User: What surface of the target does the binder cover, and what are the starting sequences?

Model: The binder covers a patch of strands, neighbouring helices and the C-terminal tail of a DUF493 domain-containing protein from unclassified Flavobacteriaceae. It is a minibinder of 81 residues.

Target: MSLNANNDEFYSRFHEQLKKSQSWPGKYMFKFILKSNHTDINKLKDFFKKFKKKISIRSSSKENYISITITVSLISSQDVILTYKKVSKIKGIIMI

Starting binder: DDLLEEVIKLLKKLVRKSGVDPEDPAVQAFIKFLKKDASPEFLRYVRDILQYILEEMEDDEKAPHHQGAVFFVLRSLLQQQ

Predicted starting complex, target first:
Amino acid sequence: MSLNANNDEFYSRFHEQLKKSQSWPGKYMFKFILKSNHTDINKLKDFFKKFKKKISIRSSSKENYISITITVSLISSQDVILTYKKVSKIKGIIMI
Amino acid sequence: DDLLEEVIKLLKKLVRKSGVDPEDPAVQAFIKFLKKDASPEFLRYVRDILQYILEEMEDDEKAPHHQGAVFFVLRSLLQQQ
Repeated sequence: MSLNANNDEFYSRFHEQLKKSQSWPGKYMFKFILKSNHTDINKLKDFFKKFKKKISIRSSSKENYISITITVSLISSQDVILTYKKVSKIKGIIMI
Repeated sequence: DDLLEEVIKLLKKLVRKSGVDPEDPAVQAFIKFLKKDASPEFLRYVRDILQYILEEMEDDEKAPHHQGAVFFVLRSLLQQQ
């Protein structure tokens, strides 16, 4: 697998793996790492504001980074892919 | 180079914990990039991120996208370069 694959190819391959890994509708756990920046945290939370969710936030030991876990109830695996594509626009975000 | 060795060790640990073959072409390509082109500043950044991810994964080893997570991480890190 090439790390330089275009977005459509990368997400298509991931989507196929996601369909095999669990049933839908279902809960999906998003996990992100960001620099400790409250503006970016709020921006990320806004993407999920209309979903039923649980959010957990932890800081690194030096408080340079935070990890954000968002467990969301979603109807389809396509919702996961669309969410990743939107969130990837946040500069500096690490998607796990 | 102690920093580079540490980063590669952490990366291989992440790859194994995620159920991905350490010989996967994407993993090997990233290691080659680290050895050839990564600045010390980028290596420290990658070390810190990998350490943090590994600590988080000990609590979430059964996360539903273990294998996909490696490729998201590697792609995200390259985009910070």

All structures and outcomes here come from a structural model, so they are plausible predictions that no measurement has verified. Edits are always to the binder, and each candidate is compared with the parent, the best design so far.

User: How would binding shift if the binder took on Phe30Met and Val73Met?

Model: It would probably not shift, so the parent stays. In helix 2, Met30 only grazes target Leu3, which Phe30 rests against. In helix 4, Met73 keeps valine's contact with target Ile96 and adds a backbone hydrogen bond to target Met95, with no net benefit.

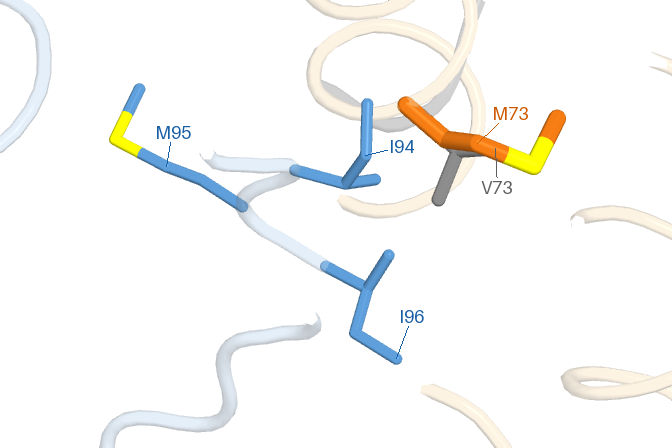
Val73Met beside target Ile94, Met95 and Ile96, with the old side chain gray, the new one orange and target residues blue. Only one of the repeated predictions is pictured each time, with dashes for its possible hydrogen bonds; a bond that most other predictions lack is treated as absent in the text.

User: Can the Asp48Ile and Leu78Gly candidate out-bind the parent?

Model: No, it is predicted to fall short. Ile48 in helix 3 meets target Glu63 and Tyr65, where aspartate only skims the tyrosine. But Gly78 gives up leucine's contact with target Leu3, and binder Tyr52 loses a hydrogen bond to target Ser67. Glycine may also destabilize helix 4.

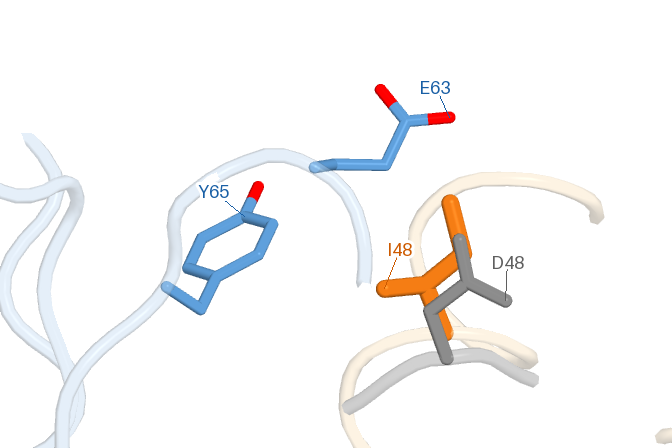
Asp48Ile with target Glu63 and Tyr65.

User: Should I prioritize Glu56Ala with Phe71Ile when choosing binders to make?

Model: No, predicted binding falls. Glu56 in helix 3 forms salt bridges with target Lys31 and Arg58 and a hydrogen bond to target Ser67, all impossible for alanine. Ile71 keeps phenylalanine's contact with target Met1 and adds Phe10, so the missing carboxylate is the likelier cause.

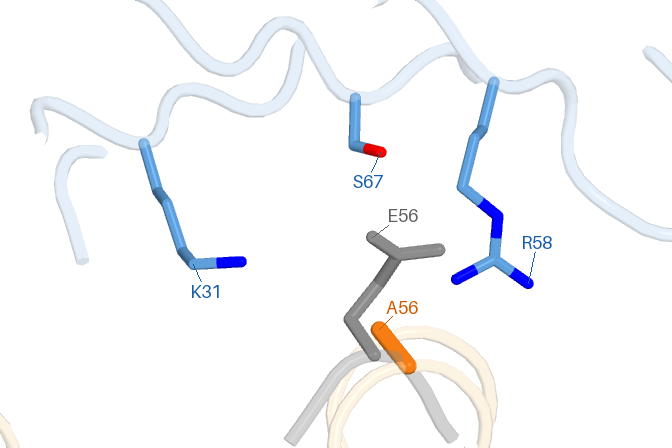
Glu56Ala with target Lys31, Arg58 and Ser67.

User: What would Tyr45His and Val73Leu do to binding?

Model: Probably nothing, and the parent stands. His45 in helix 3 lies against target Tyr65 as tyrosine does, adding a hydrogen bond to it. Leu73 takes over valine's contact with target Ile96. Both largely preserve existing roles.

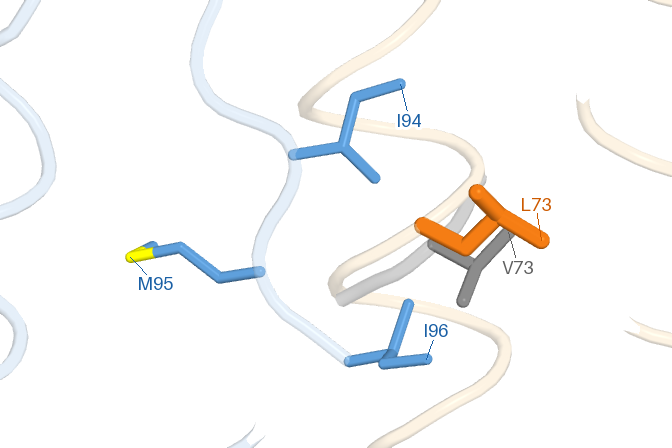
Val73Leu with target Ile94, Met95 and Ile96.

User: Can Tyr52His with Gly68Leu beat the parent?

Model: No, the prediction is a tie. Tyr52 in helix 3 spreads across target Ile33, Ser59, Ser60 and Tyr65 through Ser67, and the smaller histidine covers only part of that. Leu68 reaches target Phe14 and Gln17, which glycine hardly meets. A loss and a gain may be cancelling.

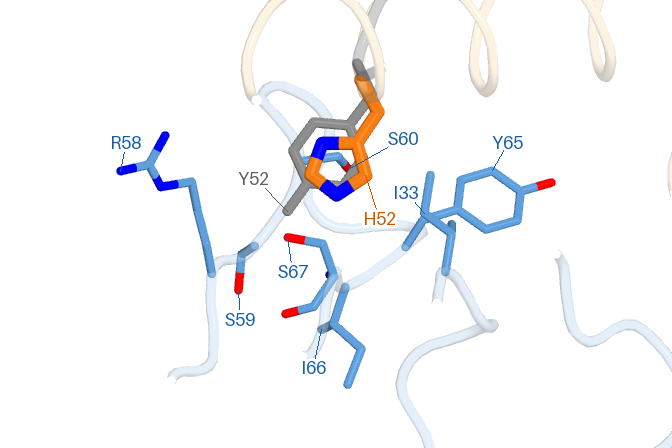
Tyr52His with target Ile33, Ser60, Ser67 and their neighbours.

User: Is Tyr52Asn with Ser76Val worth prioritizing?

Model: No, binding is expected to drop. The short, polar Asn52 loses tyrosine's hydrogen bonds and only brushes the surface its ring covers. Val76 in helix 4 keeps target Ile94 and adds Gly92, but lacks serine's hydrogen bond to the target Met95 backbone. Either edit could be responsible.

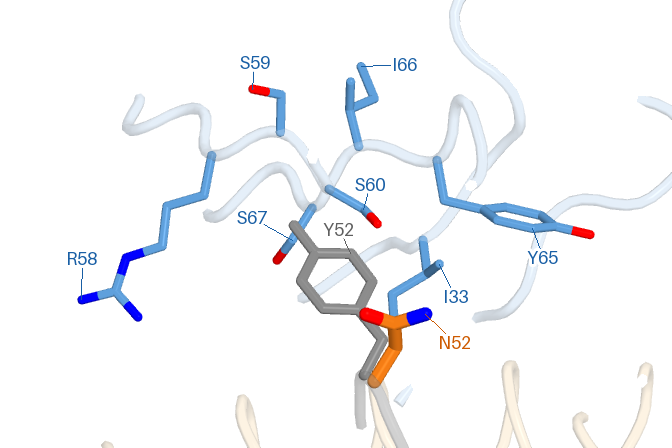
Tyr52Asn with target Ile33, Ser60, Tyr65 and their neighbours.

User: How would binding respond to His65Asn and Phe71Tyr?

Model: It would likely hold level. The binder's loop residue His65 is only loosely near target Met29 and Ile96, so asparagine forfeits little by drifting clear. Tyr71 leans on target Phe10 instead of Met1, apparently an even trade.

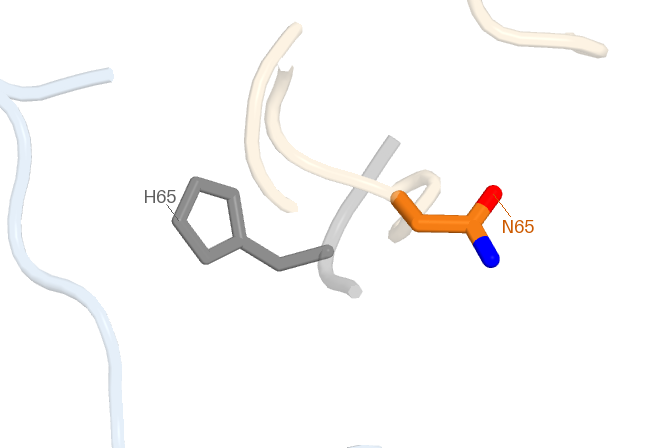
His65Asn, with the old binder laid onto the new pose and no target residue close enough to draw.

User: Can Asp24Glu with Arg75Gln outdo the parent?

Model: No, they tie in the model. Loop residue 24 goes from grazing target Met1 to no lasting contact. Gln75 in helix 4 loses arginine's hydrogen bond to target Asn7 and its contact with Phe10, though binder Phe71 now meets both. Several contacts with target Leu3 also vanish, suggesting they matter little.

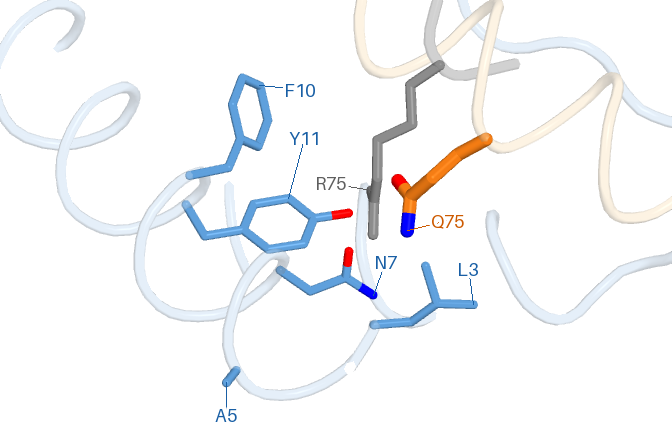
Arg75Gln with target Leu3, Asn7, Phe10 and Tyr11.

User: Should I prioritize Tyr52Phe with Gln81Ser?

Model: Yes, predicted binding rises, and this becomes the parent. Phe52 covers the same target surface as tyrosine, without the hydrogen bonds to target Arg58 and Ser67. Burying a polar hydroxyl may cost more than those bonds repay. Binder Leu77 also gains target Ile94. Residue 81 stays off the target either way, making Phe52 the likelier contributor, though neither edit is tested alone.

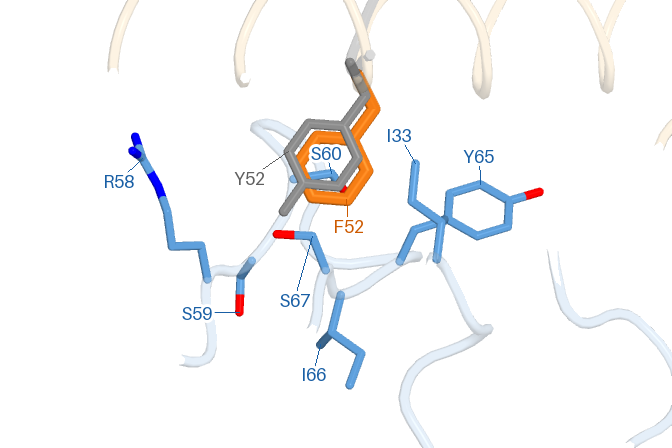
Tyr52Phe with target Ile33, Arg58, Tyr65, Ser67 and their neighbours.

User: How would binding shift with Phe52Glu and Arg75Tyr?

Model: It would likely weaken sharply. Glu52 forms a salt bridge with target Arg58 but abandons the ring's broad footprint. Tyr75 touches target Asn7, losing arginine's hydrogen bonds and its contact with target Phe10. The pose shifts, and binder Ile49 and Ile53 leave target Tyr65 and Ile33, respectively. A charge seems a poor substitute for nonpolar cover here.

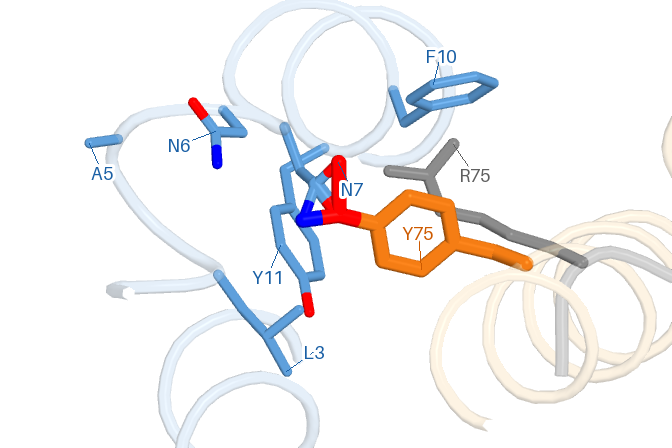
Arg75Tyr with target Ala5, Asn7, Phe10 and their neighbours.

User: Can a candidate with Phe52Pro and Phe72Ala out-bind the parent?

Model: No, it is expected to bind less well. Pro52 retains only target Ile33, Ser60 and Tyr65, and may distort helix 3. Phe72 in helix 4 nestles among target Phe10, Tyr11, Phe14, Tyr84 and Met95, a hydrophobic cluster that alanine can scarcely reach. Both removals plausibly hurt.

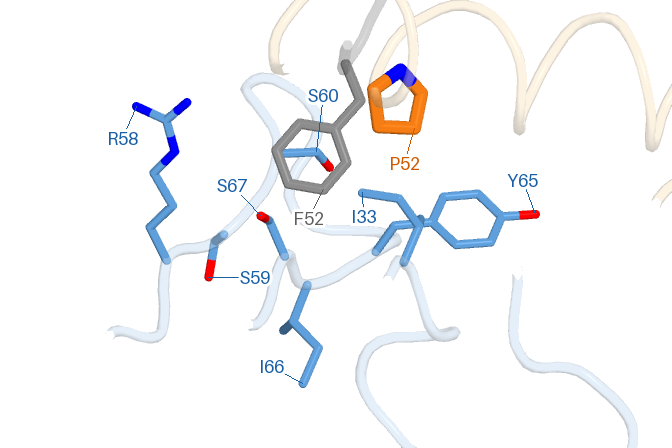
Phe52Pro with target Ile33, Ser60, Tyr65 and their neighbours.

User: Does Phe52Leu with Asp59Arg deserve priority?

Model: Not particularly, as predicted binding is unchanged and the Phe52 parent stays. Leu52 still covers target Ile33, Ser60 and Tyr65 and adds Lys62, so a sizeable aliphatic group seems adequate. In the loop, Arg59 replaces a salt bridge to target Arg58 with contact between like charges, suggesting that bridge is dispensable.

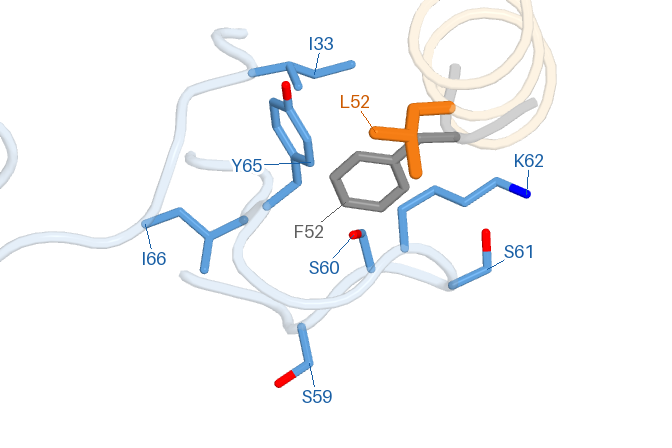
Phe52Leu with target Ile33, Ser60, Lys62 and Tyr65.

User: What would happen to binding with Ile49Thr and His66Leu?

Model: It would probably weaken. In this parent, Ile49 in helix 3 sits against target Tyr65 and Ile94, and the smaller, more polar threonine nearly loses both. The loop's Leu66 drops histidine's faint contacts with target Phe14, Tyr28 and Ile96. The loss at 49 looks more consequential.

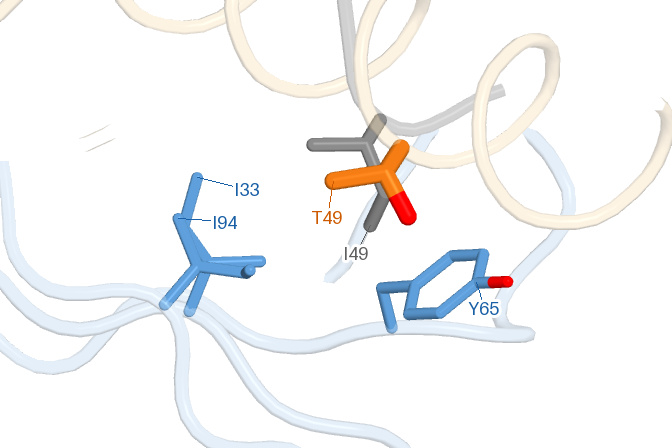
Ile49Thr with target Ile33, Tyr65 and Ile94.

User: Can Ala69Arg with Leu78Ile surpass the parent?

Model: No, a tie is predicted. Both sit in helix 4. Arg69 keeps alanine's contact with target Ile96 and adds a hydrogen bond to its backbone, while Ile78 meets target Leu3 as leucine does. The extra bond brings no evident reward.

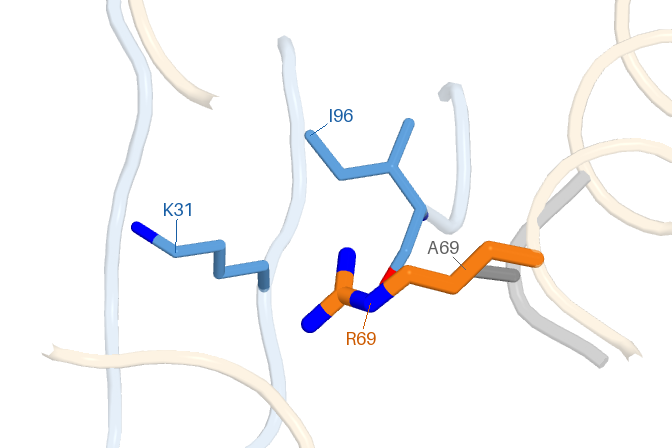
Ala69Arg with target Lys31 and Ile96.

User: Should I put Ala63Arg with Gly68Phe high on my list?

Model: Yes, binding is predicted to rise, making this the new parent. Where alanine makes no lasting contact, the loop's Arg63 lies along target Met29 and Lys31 and hydrogen-bonds to the backbones of target Met29 and Ile96. Phe68 in helix 4 covers target Met1, Phe10, Arg13, Phe14 and Gln17, far more than glycine or the earlier leucine. Both fill unused surface, so the credit cannot be divided.

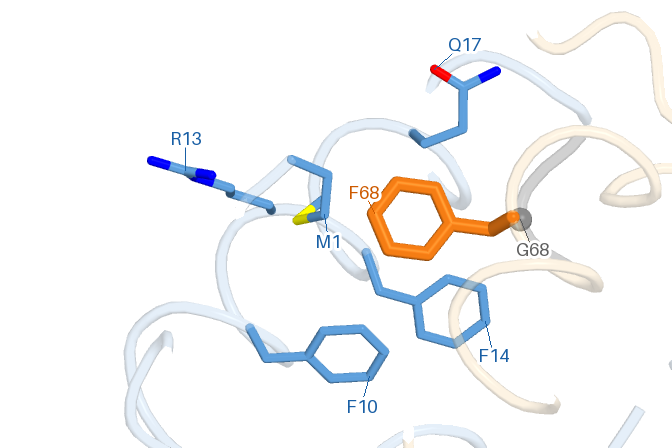
Gly68Phe with target Met1, Phe10, Arg13, Phe14 and Gln17.

User: How would binding change with Ile49Phe and Pro64His?

Model: It would likely become much weaker. Phe49 touches target Tyr65 and Ile94 as isoleucine does, but binder Phe52 loses target Ser59 and binder Ile53 loses target Ile33, so the ring may crowd its neighbours. Residue 64 is off the target before and after, though removing proline could loosen the loop that carries Arg63.

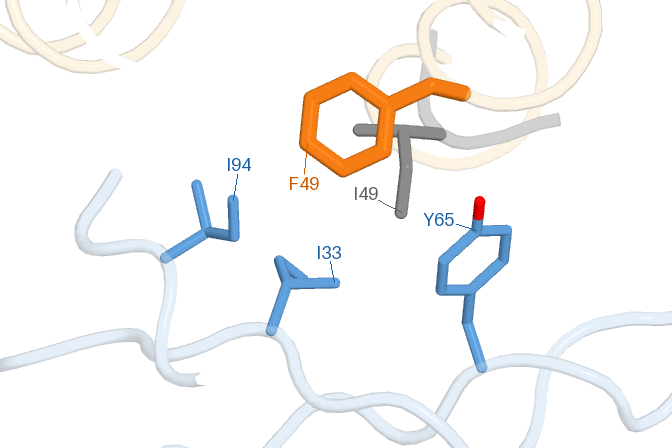
Ile49Phe with target Ile33, Tyr65 and Ile94.

User: Can Ala26Glu with Val73Leu out-bind the parent?

Model: Yes, in the model it can, and both edits are kept. Glu26 in helix 2 gives up alanine's contacts with target Met1 and Leu3. Leu73 stays against target Ile96 and adds a backbone hydrogen bond to target Met95. Yet Met73 makes that bond in a tied candidate, and Val73Leu also ties when paired with Tyr45His on the starting binder. The contacts do not clearly explain this gain.

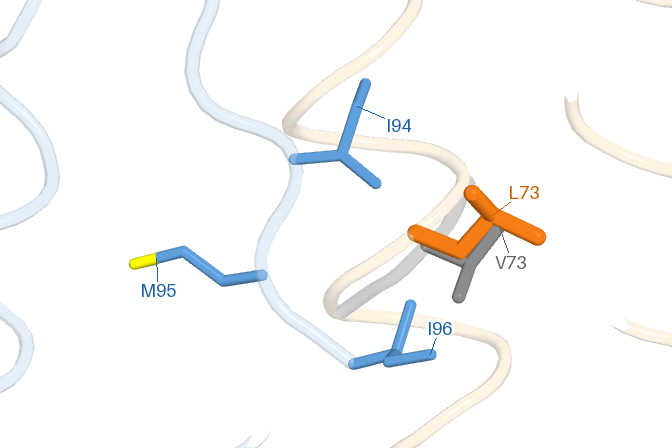
Val73Leu against target Ile94, Met95 and Ile96.

User: Which design is best overall?

Model: That last candidate, which carries Ala26Glu, Tyr52Phe, Ala63Arg, Gly68Phe, Val73Leu and Gln81Ser. It is predicted to bind far better than the start, with a confidently modelled interface.

Final binder: DDLLEEVIKLLKKLVRKSGVDPEDPEVQAFIKFLKKDASPEFLRYVRDILQFILEEMEDDEKRPHHQFAVFFLLRSLLQQS

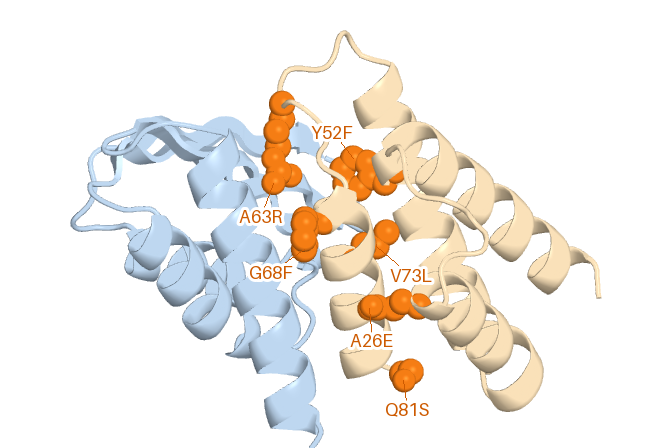
The whole final complex, with the target pale blue, the binder pale orange and side chains that differ from the start as orange spheres.

User: So what does this target want from a binder?

Model: The predictions favor broad nonpolar cover from helices 3 and 4, edged with polar contacts. Helix 3 does best with phenylalanine or leucine at 52 over target Ile33 and Tyr65, isoleucine at 49, and glutamate at 56 facing target Lys31 and Ser67. In helix 4, the favored design sets phenylalanines at 68 and 72 against target Phe10 and Phe14, leucine at 73 on target Ile96, and serine at 76 bonding to the target Met95 backbone. The loop's Arg63 adds further backbone hydrogen bonds.

The predictions argue against asparagine, glutamate or proline at 52, threonine or phenylalanine at 49, alanine at 56 or 72, and glycine at 78, although each appears only alongside another edit. Contacts with the target's N-terminal Met1 and Leu3 seem expendable, and an added hydrogen bond or salt bridge is no guarantee of better predicted binding.